# Mutating a nanobody against HutZ

The target is the heme utilization protein HutZ from Cerasicoccus, possibly a single domain of it.

Target sequence: MPEIDNTIAATEADFAKLIANTRSLMLATAGKSPTPESSYVPYIRDEQGAFYIFVSEMARHTINLRGGNPASIMIIEDEADAVQIFARRRATFTCQPEEIARDSEECTMRLDAFRARFGGMIDTLAGMSDFHLIKLTPTSGRVVLGFAAAFRVTGDNWDQLEQRVATGAKGHR

Starting nanobody (numbered sequentially, like the target): QVQLQESGGGLVQAGGSLRLSCAASGSFFGPPVMTWYRQAPGKQREWVATMLNVSRAKYASSVEGRFTLSRDNAKNTVYLQMNSLKPEDTAVYYCNLSYPIKDYWGQGTQVTVSS

Backbone model:
């Protein structure tokens, strides 16, 4: 393991690596009922820090997202890779969903990116009329990169970190 | 399949310059995150610089202002321009590429800075 560098720059590099190594996100949504729905989906990310998912109408999270309510996402390291299970490296964002029209050039471009990342399964899904491309635009973000190492995500591209955010209420006793 | 080819190391006098290259082979969804690390004899490997995306880089404090990352998107190649080199920069420099689902490492290239 590289020697620990406590600078914000090194921490931002670690954040970028966590995202780069992870192909799916955990998703929390709610509809008219406040009851949360937890799920997961593969995703792609653009250079401005937005996330894209390609999801079926058969899934409750798709119904919830198309209703326009904010969503929460989490990108988290595999459990097997965790140095400390109580502090798995992870990033969490609150996002505003927006459906991208199937017949748009943006949808075509994003589906090409999905094919590059996930392969031919994307062509099968794109042939089904009940799949929708949803853009998830962050409105806030937080990352944990170790025990007592919590940060707020900032910057126009959601790739900068500042000030620790304490994990848990008011510190531990 | 991802392969990394490093080049540009060598012997240089203090105050001199070198340019390291790391070329990543393969087709990628967007530019991968590429990082340089270095390891001097008897020391732990340390972070040097990371290319976060096509235009943004971050540097260790020990090299900031002297080292510059750049990227050629068409070639999936990252360059580390090392200026004002010091004997303390002597190390094996490793290229690292982060892409789903794991990191990839080059074999390393030796940089030796004589006083």
């Amino acid at each position: 393991m590289p020697e620990i560098d406590n600078t914000i720059a090194a921490t931002e590099a670690d954040f970028a690596k966590l995202i780069a190594n992870t192909r799916s996100l955990m998703l929390a949504t709610a509809g008219k009922s406040p009851t949360p729905e937890s799920s997961y989906v593969p995703y792609i990310r653009d250079e401005q820090g937005a996330f894209y998912i390609f999801v079926s109408e058969m899934a409750r999270h798709t119904i919830n997202l198309r209703g326009g309510n904010p969503a929460s996402i989490m990108i988290i390291e595999d459990e097997a890779d965790a140095v400390q299970i109580f502090a798995r490296r992870r990033a969490t964002f609150t996002c505003q969903p927006e459906e991208i029209a199937r017949d748009s050039e943006e949808c075509t471009m994003r589906l090409d990116a999905f094919r590059a990342r996930f392969g031919g399964m994307i062509d099968t899904l794109a042939g089904m009329s009940d799949f929708h491309l949803i853009k998830l635009t962050p409105t806030s973000g937080r990352v944990v990169l170790g025990f007592a190492a919590a940060f707020r995500v900032t910057g126009d591209n959601w790739d900068q970190l500042e000030q620790r955010v304490a994990t848990g209420a008011k510190g531990h006793r | 399949q991802v392969q990394l080819q490093e080049s540009g190391g060598g012997l240089v006098q203090a105050g001199g310059s070198l340019r390291l290259s790391c070329a990543a082979s393969g087709s990628f969804f967007g530019p991968p995150v590429m990082t340089w690390y270095r390891q001097a004899p008897g020391k732990q490997r340390e972070w040097v610089a990371t290319m976060l995306n096509v235009s943004r880089a971050k540097y260790a404090s020990s090299v900031e202002g002297r080292f510059t990352l750049s990227r050629d998107n068409a070639k999936n190649t990252v360059y580390l321009q090392m200026n004002s080199l010091k004997p303390e920069d002597t190390a094996v420099y490793y290229c690292n590429l982060s892409y789903p689902i794991k990191d990839y490492w080059g074999q390393g290239t030796q940089v030796t800075v004589s006083s």

All structures and outcomes here are predicted by computation, and none has been measured.

## Step 1

Is P31W/V33I/Y99S/I101S predicted to improve the binder's affinity?

Result: No, predicted affinity drops sharply. In the starting binder, Val33 in CDR1 rests on the target's helical Ala16 and Ala20, and Tyr99 in CDR3 makes a backbone hydrogen bond to target Asn21. Pro31 and Ile101 have little contact. The variant cannot be placed reliably, so no single mutation can be blamed, and the starting design stays.

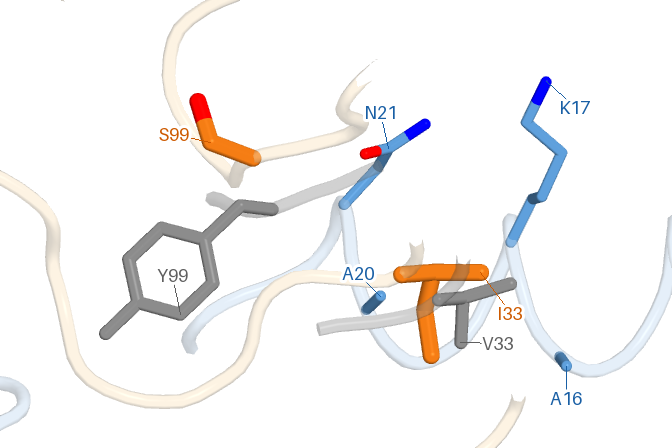
V33I and Y99S near target Ala16, Lys17, Ala20 and Asn21, with old side chains gray, new ones orange and target residues blue. Each close-up shows one of several predicted models, with close polar atoms joined by dashes; the text counts only contacts that most of the models share.

## Step 2

Were the binder to carry Y59W/Y99W, how would it fare?

Result: Likely worse than the starting design. Binder position 59 in CDR2 only grazes target Ala9 with either ring, and Trp99 keeps the backbone bond to Asn21. Elsewhere, the binder's framework Trp47 gains contact with target Asp5, while its Phe29 loses target Arg117. The larger rings add no contacts of their own, and neither is kept.

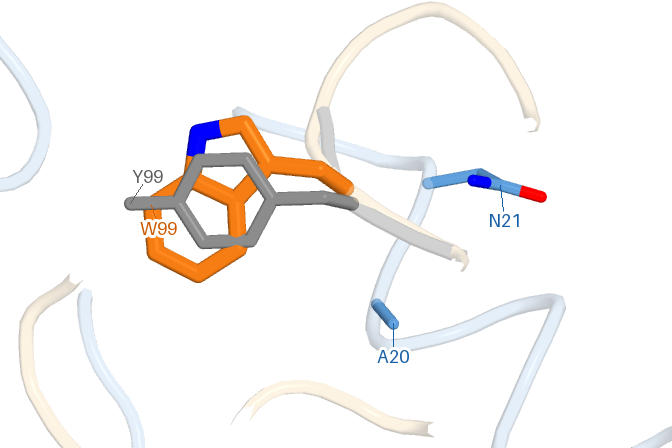
Y99W beside target Ala20 and Asn21.

## Step 3

What happens to predicted binding if we go with Y99W/I101L?

Result: It gets much weaker, and no dependable binding mode emerges. The binder's Ile101 only brushes target Asn21 and Arg23, so its contacts do not explain the loss. Trp99 was compatible with a modelled complex in step 2, which suggests that Leu101 or the combination disturbs CDR3.

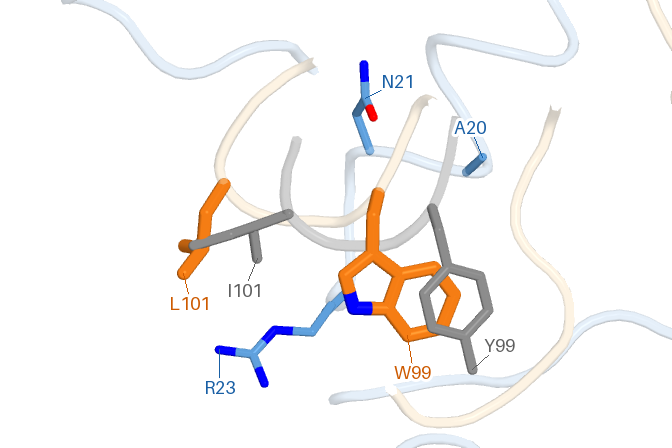
Y99W and I101L near target Ala20, Asn21 and Arg23.

## Step 4

Plainly, is P31G/N53K expected to help or harm binding?

Result: It is expected to harm it badly, leaving the binder's position uncertain. Its Pro31 has no stable contact, and its Asn53 lies just within reach of target Asp159. Glycine may loosen CDR1, or lysine may fit CDR2 poorly despite the nearby acid, but the contacts cannot say.

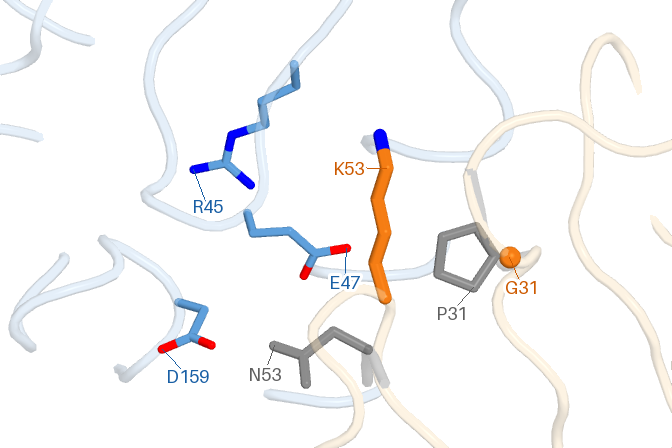
N53K and P31G near target Arg45, Glu47 and Asp159.

## Step 5

Is the interaction likely to be reinforced by Y99W/D103N?

Result: No, it is likely undermined. The binder's Asp103 in CDR3 forms a salt bridge with target Lys17 and a hydrogen bond to Asn21. Neutral Asn103 makes neither, and Trp99 loses its backbone bond. The missing charge is a plausible cause, though Trp99 may share the blame. The starting design remains the best design so far.

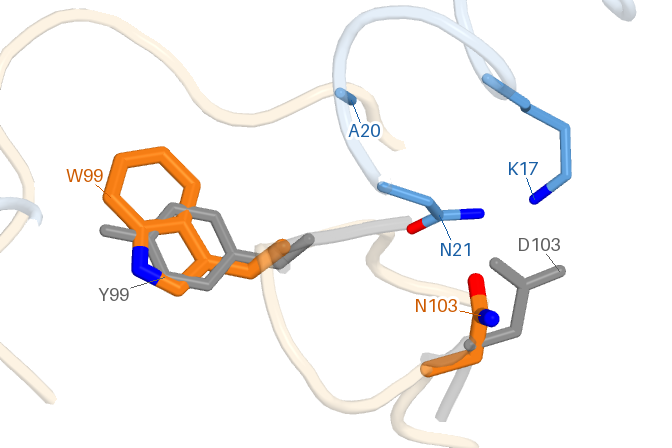
D103N and Y99W near target Lys17, Ala20 and Asn21.

## Step 6

Is N53G/K58R likely to strengthen binding?

Result: Yes, likely. In CDR2, the binder's Lys58 lies against target Ala9 and pairs with Glu12. Arg58 keeps both contacts and adds a salt bridge to Asp159, as its broad guanidinium group can engage two acids. Gly53 makes little contact, but binder Arg56 gains a salt bridge to target Glu47.

Fuller pairing with this acidic patch probably explains the gain, although the two mutations are not tested separately. Both are carried forward in the new best design so far.

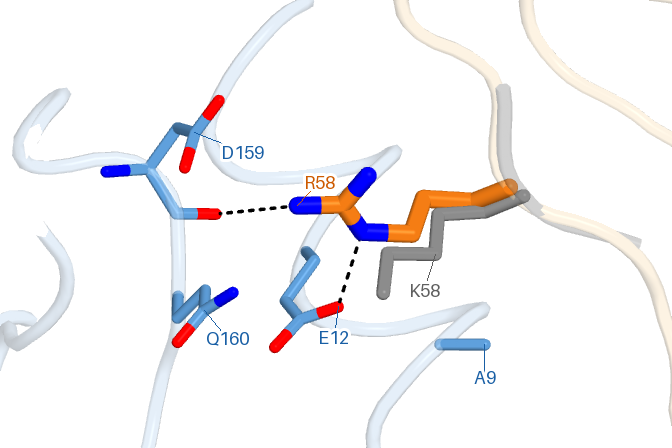
K58R among target Ala9, Glu12, Asp159 and Gln160.

## Step 7

Does G53L/R56P improve the computed affinity?

Result: No, computed affinity falls steeply, with no credible complex. Proline cannot replace the salt bridges from the binder's Arg56 to target Glu47 and Asp159, and it constrains the backbone. Leucine adds bulk where Gly53 has none. Either could upset CDR2, and the step 6 design stays.

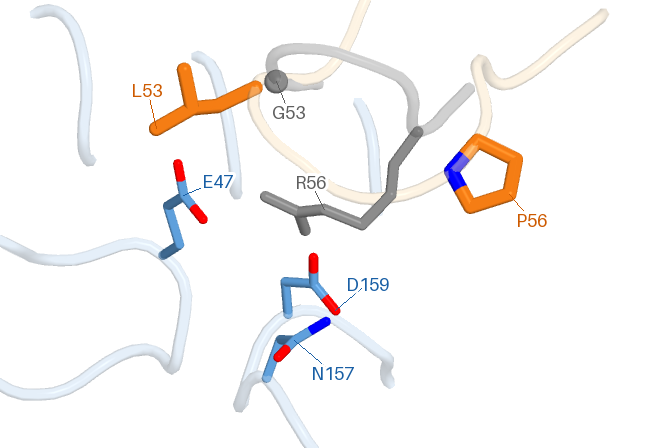
R56P and G53L near target Glu47, Asn157 and Asp159.

## Step 8

With T50M/G53H, how would the binder compare with the best design so far?

Result: Likely far worse, and its placement is unresolved. The binder's small Thr50 sits against Ala13 on the target helix, where methionine may be too long. Histidine at 53 could also crowd CDR2 near target Glu47.

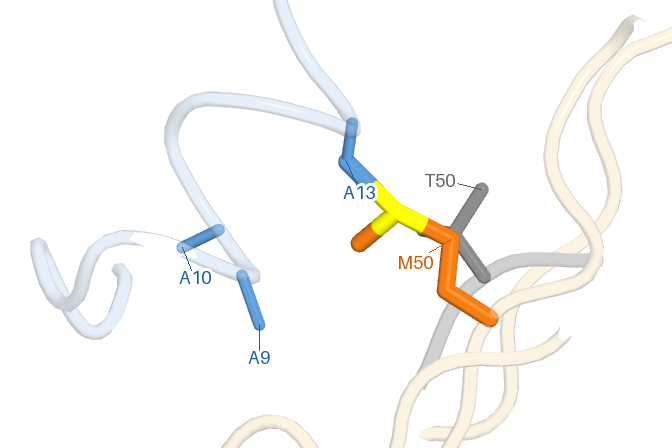
T50M facing target Ala9, Ala10 and Ala13.

## Step 9

What does P100K do to modelled binding?

Result: Modelled binding gets much weaker, with no trustworthy pose. The binder's Pro100 in CDR3 nestles against target Ala20, Asn21 and Arg23. Lysine removes the rigid ring and brings a positive charge toward Arg23. This lone mutation is responsible, perhaps through lost loop shape, repulsion or both.

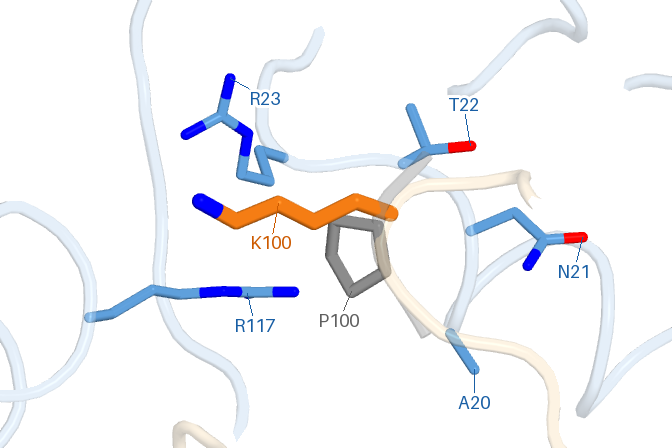
P100K, with the variant overlaid on the earlier design's pose, near target Ala20, Asn21, Arg23 and Arg117.

## Step 10

Is D103T predicted to help or harm binding?

Result: It is predicted to harm it greatly. The binder's Thr103 loses both the salt bridge to target Lys17 and the hydrogen bond to Asn21. Binder Ser98 also loses its bond to Lys17, and Phe29 slips off target Ile44 and Ala113. A new bond from framework Tyr37 to Lys17 does not compensate.

Together with step 5, this suggests that position 103 needs its negative charge, and that a merely polar side chain falls short.

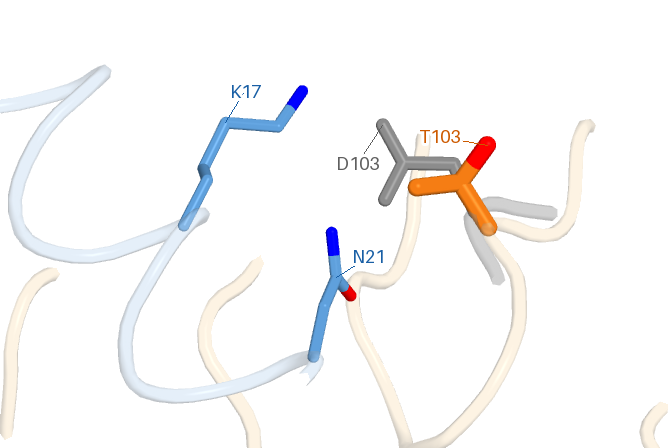
D103T beside target Lys17 and Asn21.

## Step 11

Is R56T/P100Q likely to reinforce the interaction?

Result: No, it likely undermines it severely, and the binder finds no convincing position. Threonine lacks the reach and charge that let binder Arg56 pair with target Glu47 and Asp159. Glutamine removes the Pro100 ring that lies against target Ala20, Asn21 and Arg23. Either loss might be enough.

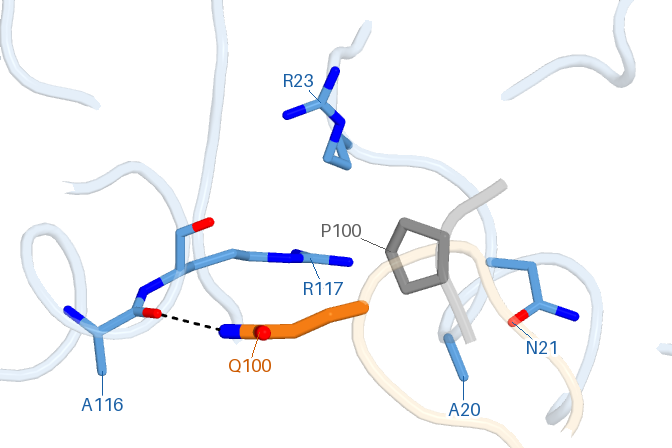
P100Q near target Ala20, Asn21, Arg23, Ala116 and Arg117.

## Step 12

Is T50F/G53R/R56K/D103T likely to strengthen binding?

Result: No, it probably weakens it greatly, and no reliable complex is found. The binder gains bulk at 50, opposite target Ala13, and at 53, while Lys56 keeps the charge but loses arginine's shape. D103T is already very costly alone, so this step says little about the other mutations.

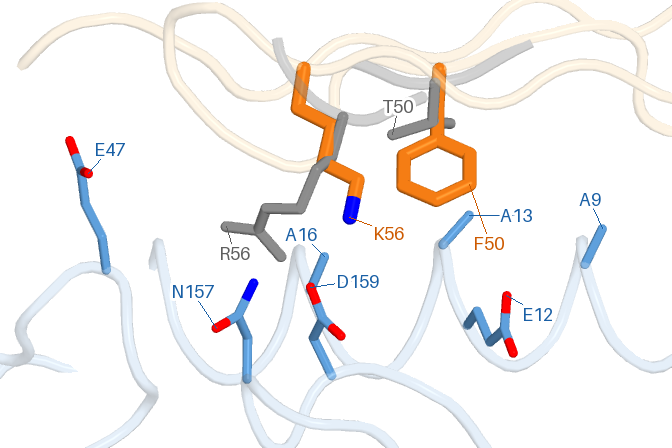
R56K and T50F near target Ala13, Glu47, Asn157 and Asp159.

## Step 13

Would F29V/V33N raise the predicted affinity?

Result: No, predicted affinity drops sharply, with no settled pose. In CDR1, the binder's Phe29 spans target Ile44, Ala113, Ala116 and Arg117, and valine would cover less of that surface. Polar Asn33 seems a poor match for the methyl groups of target Ala16 and Ala20. The two effects cannot be separated.

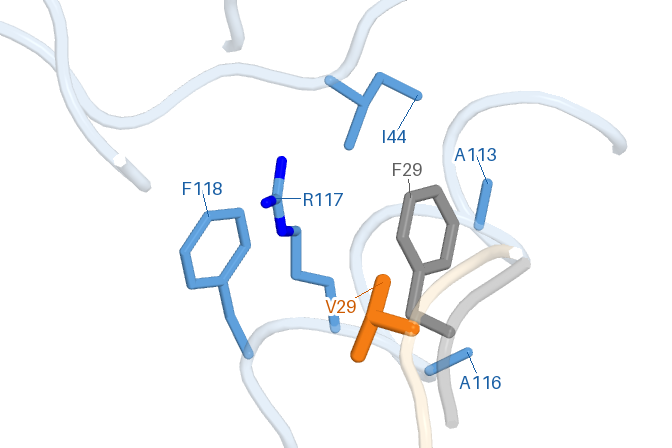
F29V, with the variant overlaid on the earlier design's pose, near target Ile44, Ala113, Ala116 and Arg117.

## Step 14

How would the binder fare with T35F/R58P/N96R/K102H?

Result: Likely far worse than the best design so far, with no clear docking position. Proline removes the salt bridges from binder Arg58 to target Glu12 and Asp159. Arg96 puts a positive charge where Asn96 hydrogen-bonds to target Lys17. Binder Thr35 and Lys102 have only marginal contacts, and no mutation is isolated. The step 6 design still stands.

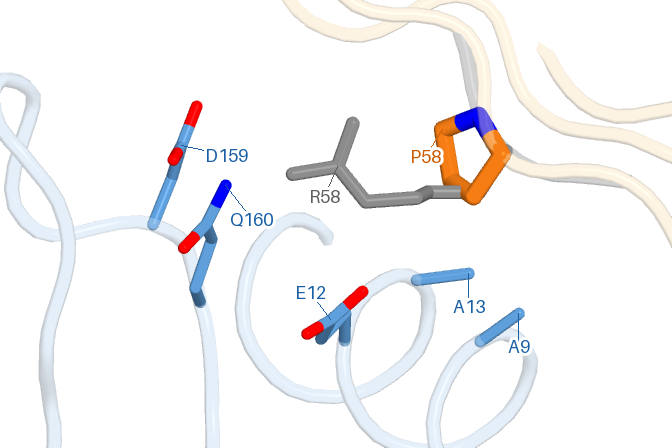
R58P, with the variant overlaid on the earlier design's pose, near target Ala9, Glu12, Ala13 and Asp159.

## Step 15

What happens to predicted binding with F29D?

Result: It improves. The binder's Asp29 gives up phenylalanine's contacts with target Ile44 and Ala116, but stays against Ala113 and Arg117 and forms a salt bridge with that arginine. Binder Val54 gains a backbone hydrogen bond to target Glu47, and Pro100 trades its Asn21 contact for Arg117.

At this site, charge pairing appears to be worth more than a large hydrophobic ring. F29D joins the best design so far.

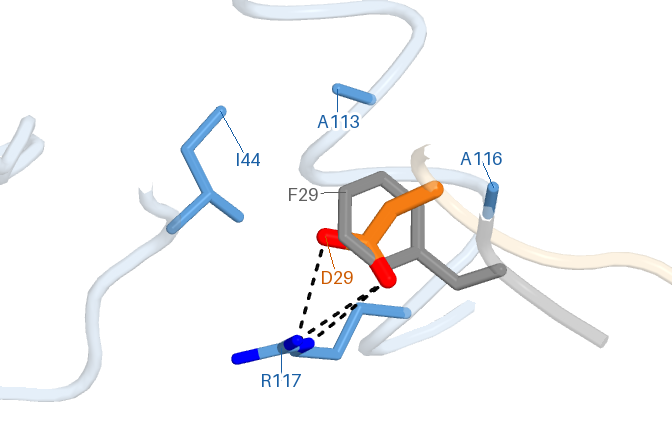
F29D beside target Ile44, Ala113, Ala116 and Arg117.

## Step 16

Is P31M/P32F/V54P/Y99I expected to help or harm binding?

Result: It is expected to help. The binder's Pro31 by now touches target Glu47, whereas the longer, flexible Met31 lies against Ile44, Arg45 and Arg117. Position 32 has no lasting contact before or after. Pro54 stays against Glu47 but, lacking an amide hydrogen, loses the backbone bond. Ile99 retains the backbone bond to Asn21. Binder Asp29 shifts from target Ala113 to Ala116, and Pro100 leaves Arg117.

Met31 may help by covering Ile44, which Phe29 once did, but no mutation can be credited alone. All four are kept.

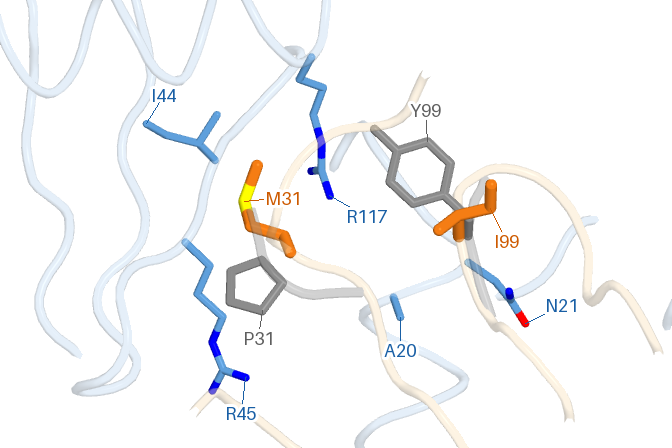
P31M and Y99I, with the old binder overlaid on the new pose, near target Ala20, Asn21, Ile44, Arg45 and Arg117.

## The best design

The overall best carries F29D/P31M/P32F/N53G/V54P/K58R/Y99I. It is predicted to bind far better than the start, with a confidently modelled interface.

Final sequence: QVQLQESGGGLVQAGGSLRLSCAASGSFDGMFVMTWYRQAPGKQREWVATMLGPSRARYASSVEGRFTLSRDNAKNTVYLQMNSLKPEDTAVYYCNLSIPIKDYWGQGTQVTVSS

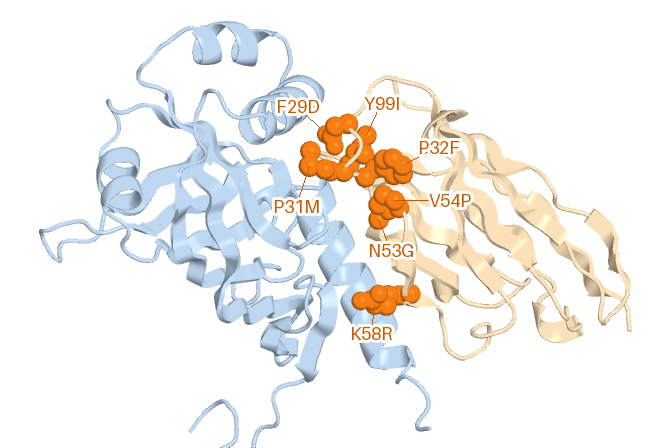
The final complex, with the target pale blue, the binder pale orange and the side chains that differ from the start as orange spheres.

## What this target wants from a binder

The predictions favor matching the target's charges at three sites. Binder Asp103 pairs with target Lys17, supported by hydrogen bonds from Asn96 and Ser98. Binder Arg56 and Arg58 engage the acidic Glu12, Glu47 and Asp159. Binder Asp29 pairs with Arg117, while hydrophobic Met31 covers neighboring Ile44.

Along the target's alanine-rich helix, the favored design keeps close packing through Val33, Trp47, Thr50 and Leu52. It also keeps rigid Pro100 against target Asn21 and Arg23. Position 99 binds through its backbone, which works with either tyrosine or isoleucine.

The clearest things to avoid are losing the charge at 103 and putting lysine at 100. Predictions also go against bulk at 50 or 53, replacing the CDR2 arginines, and tryptophan at 99, though these appear only alongside other mutations.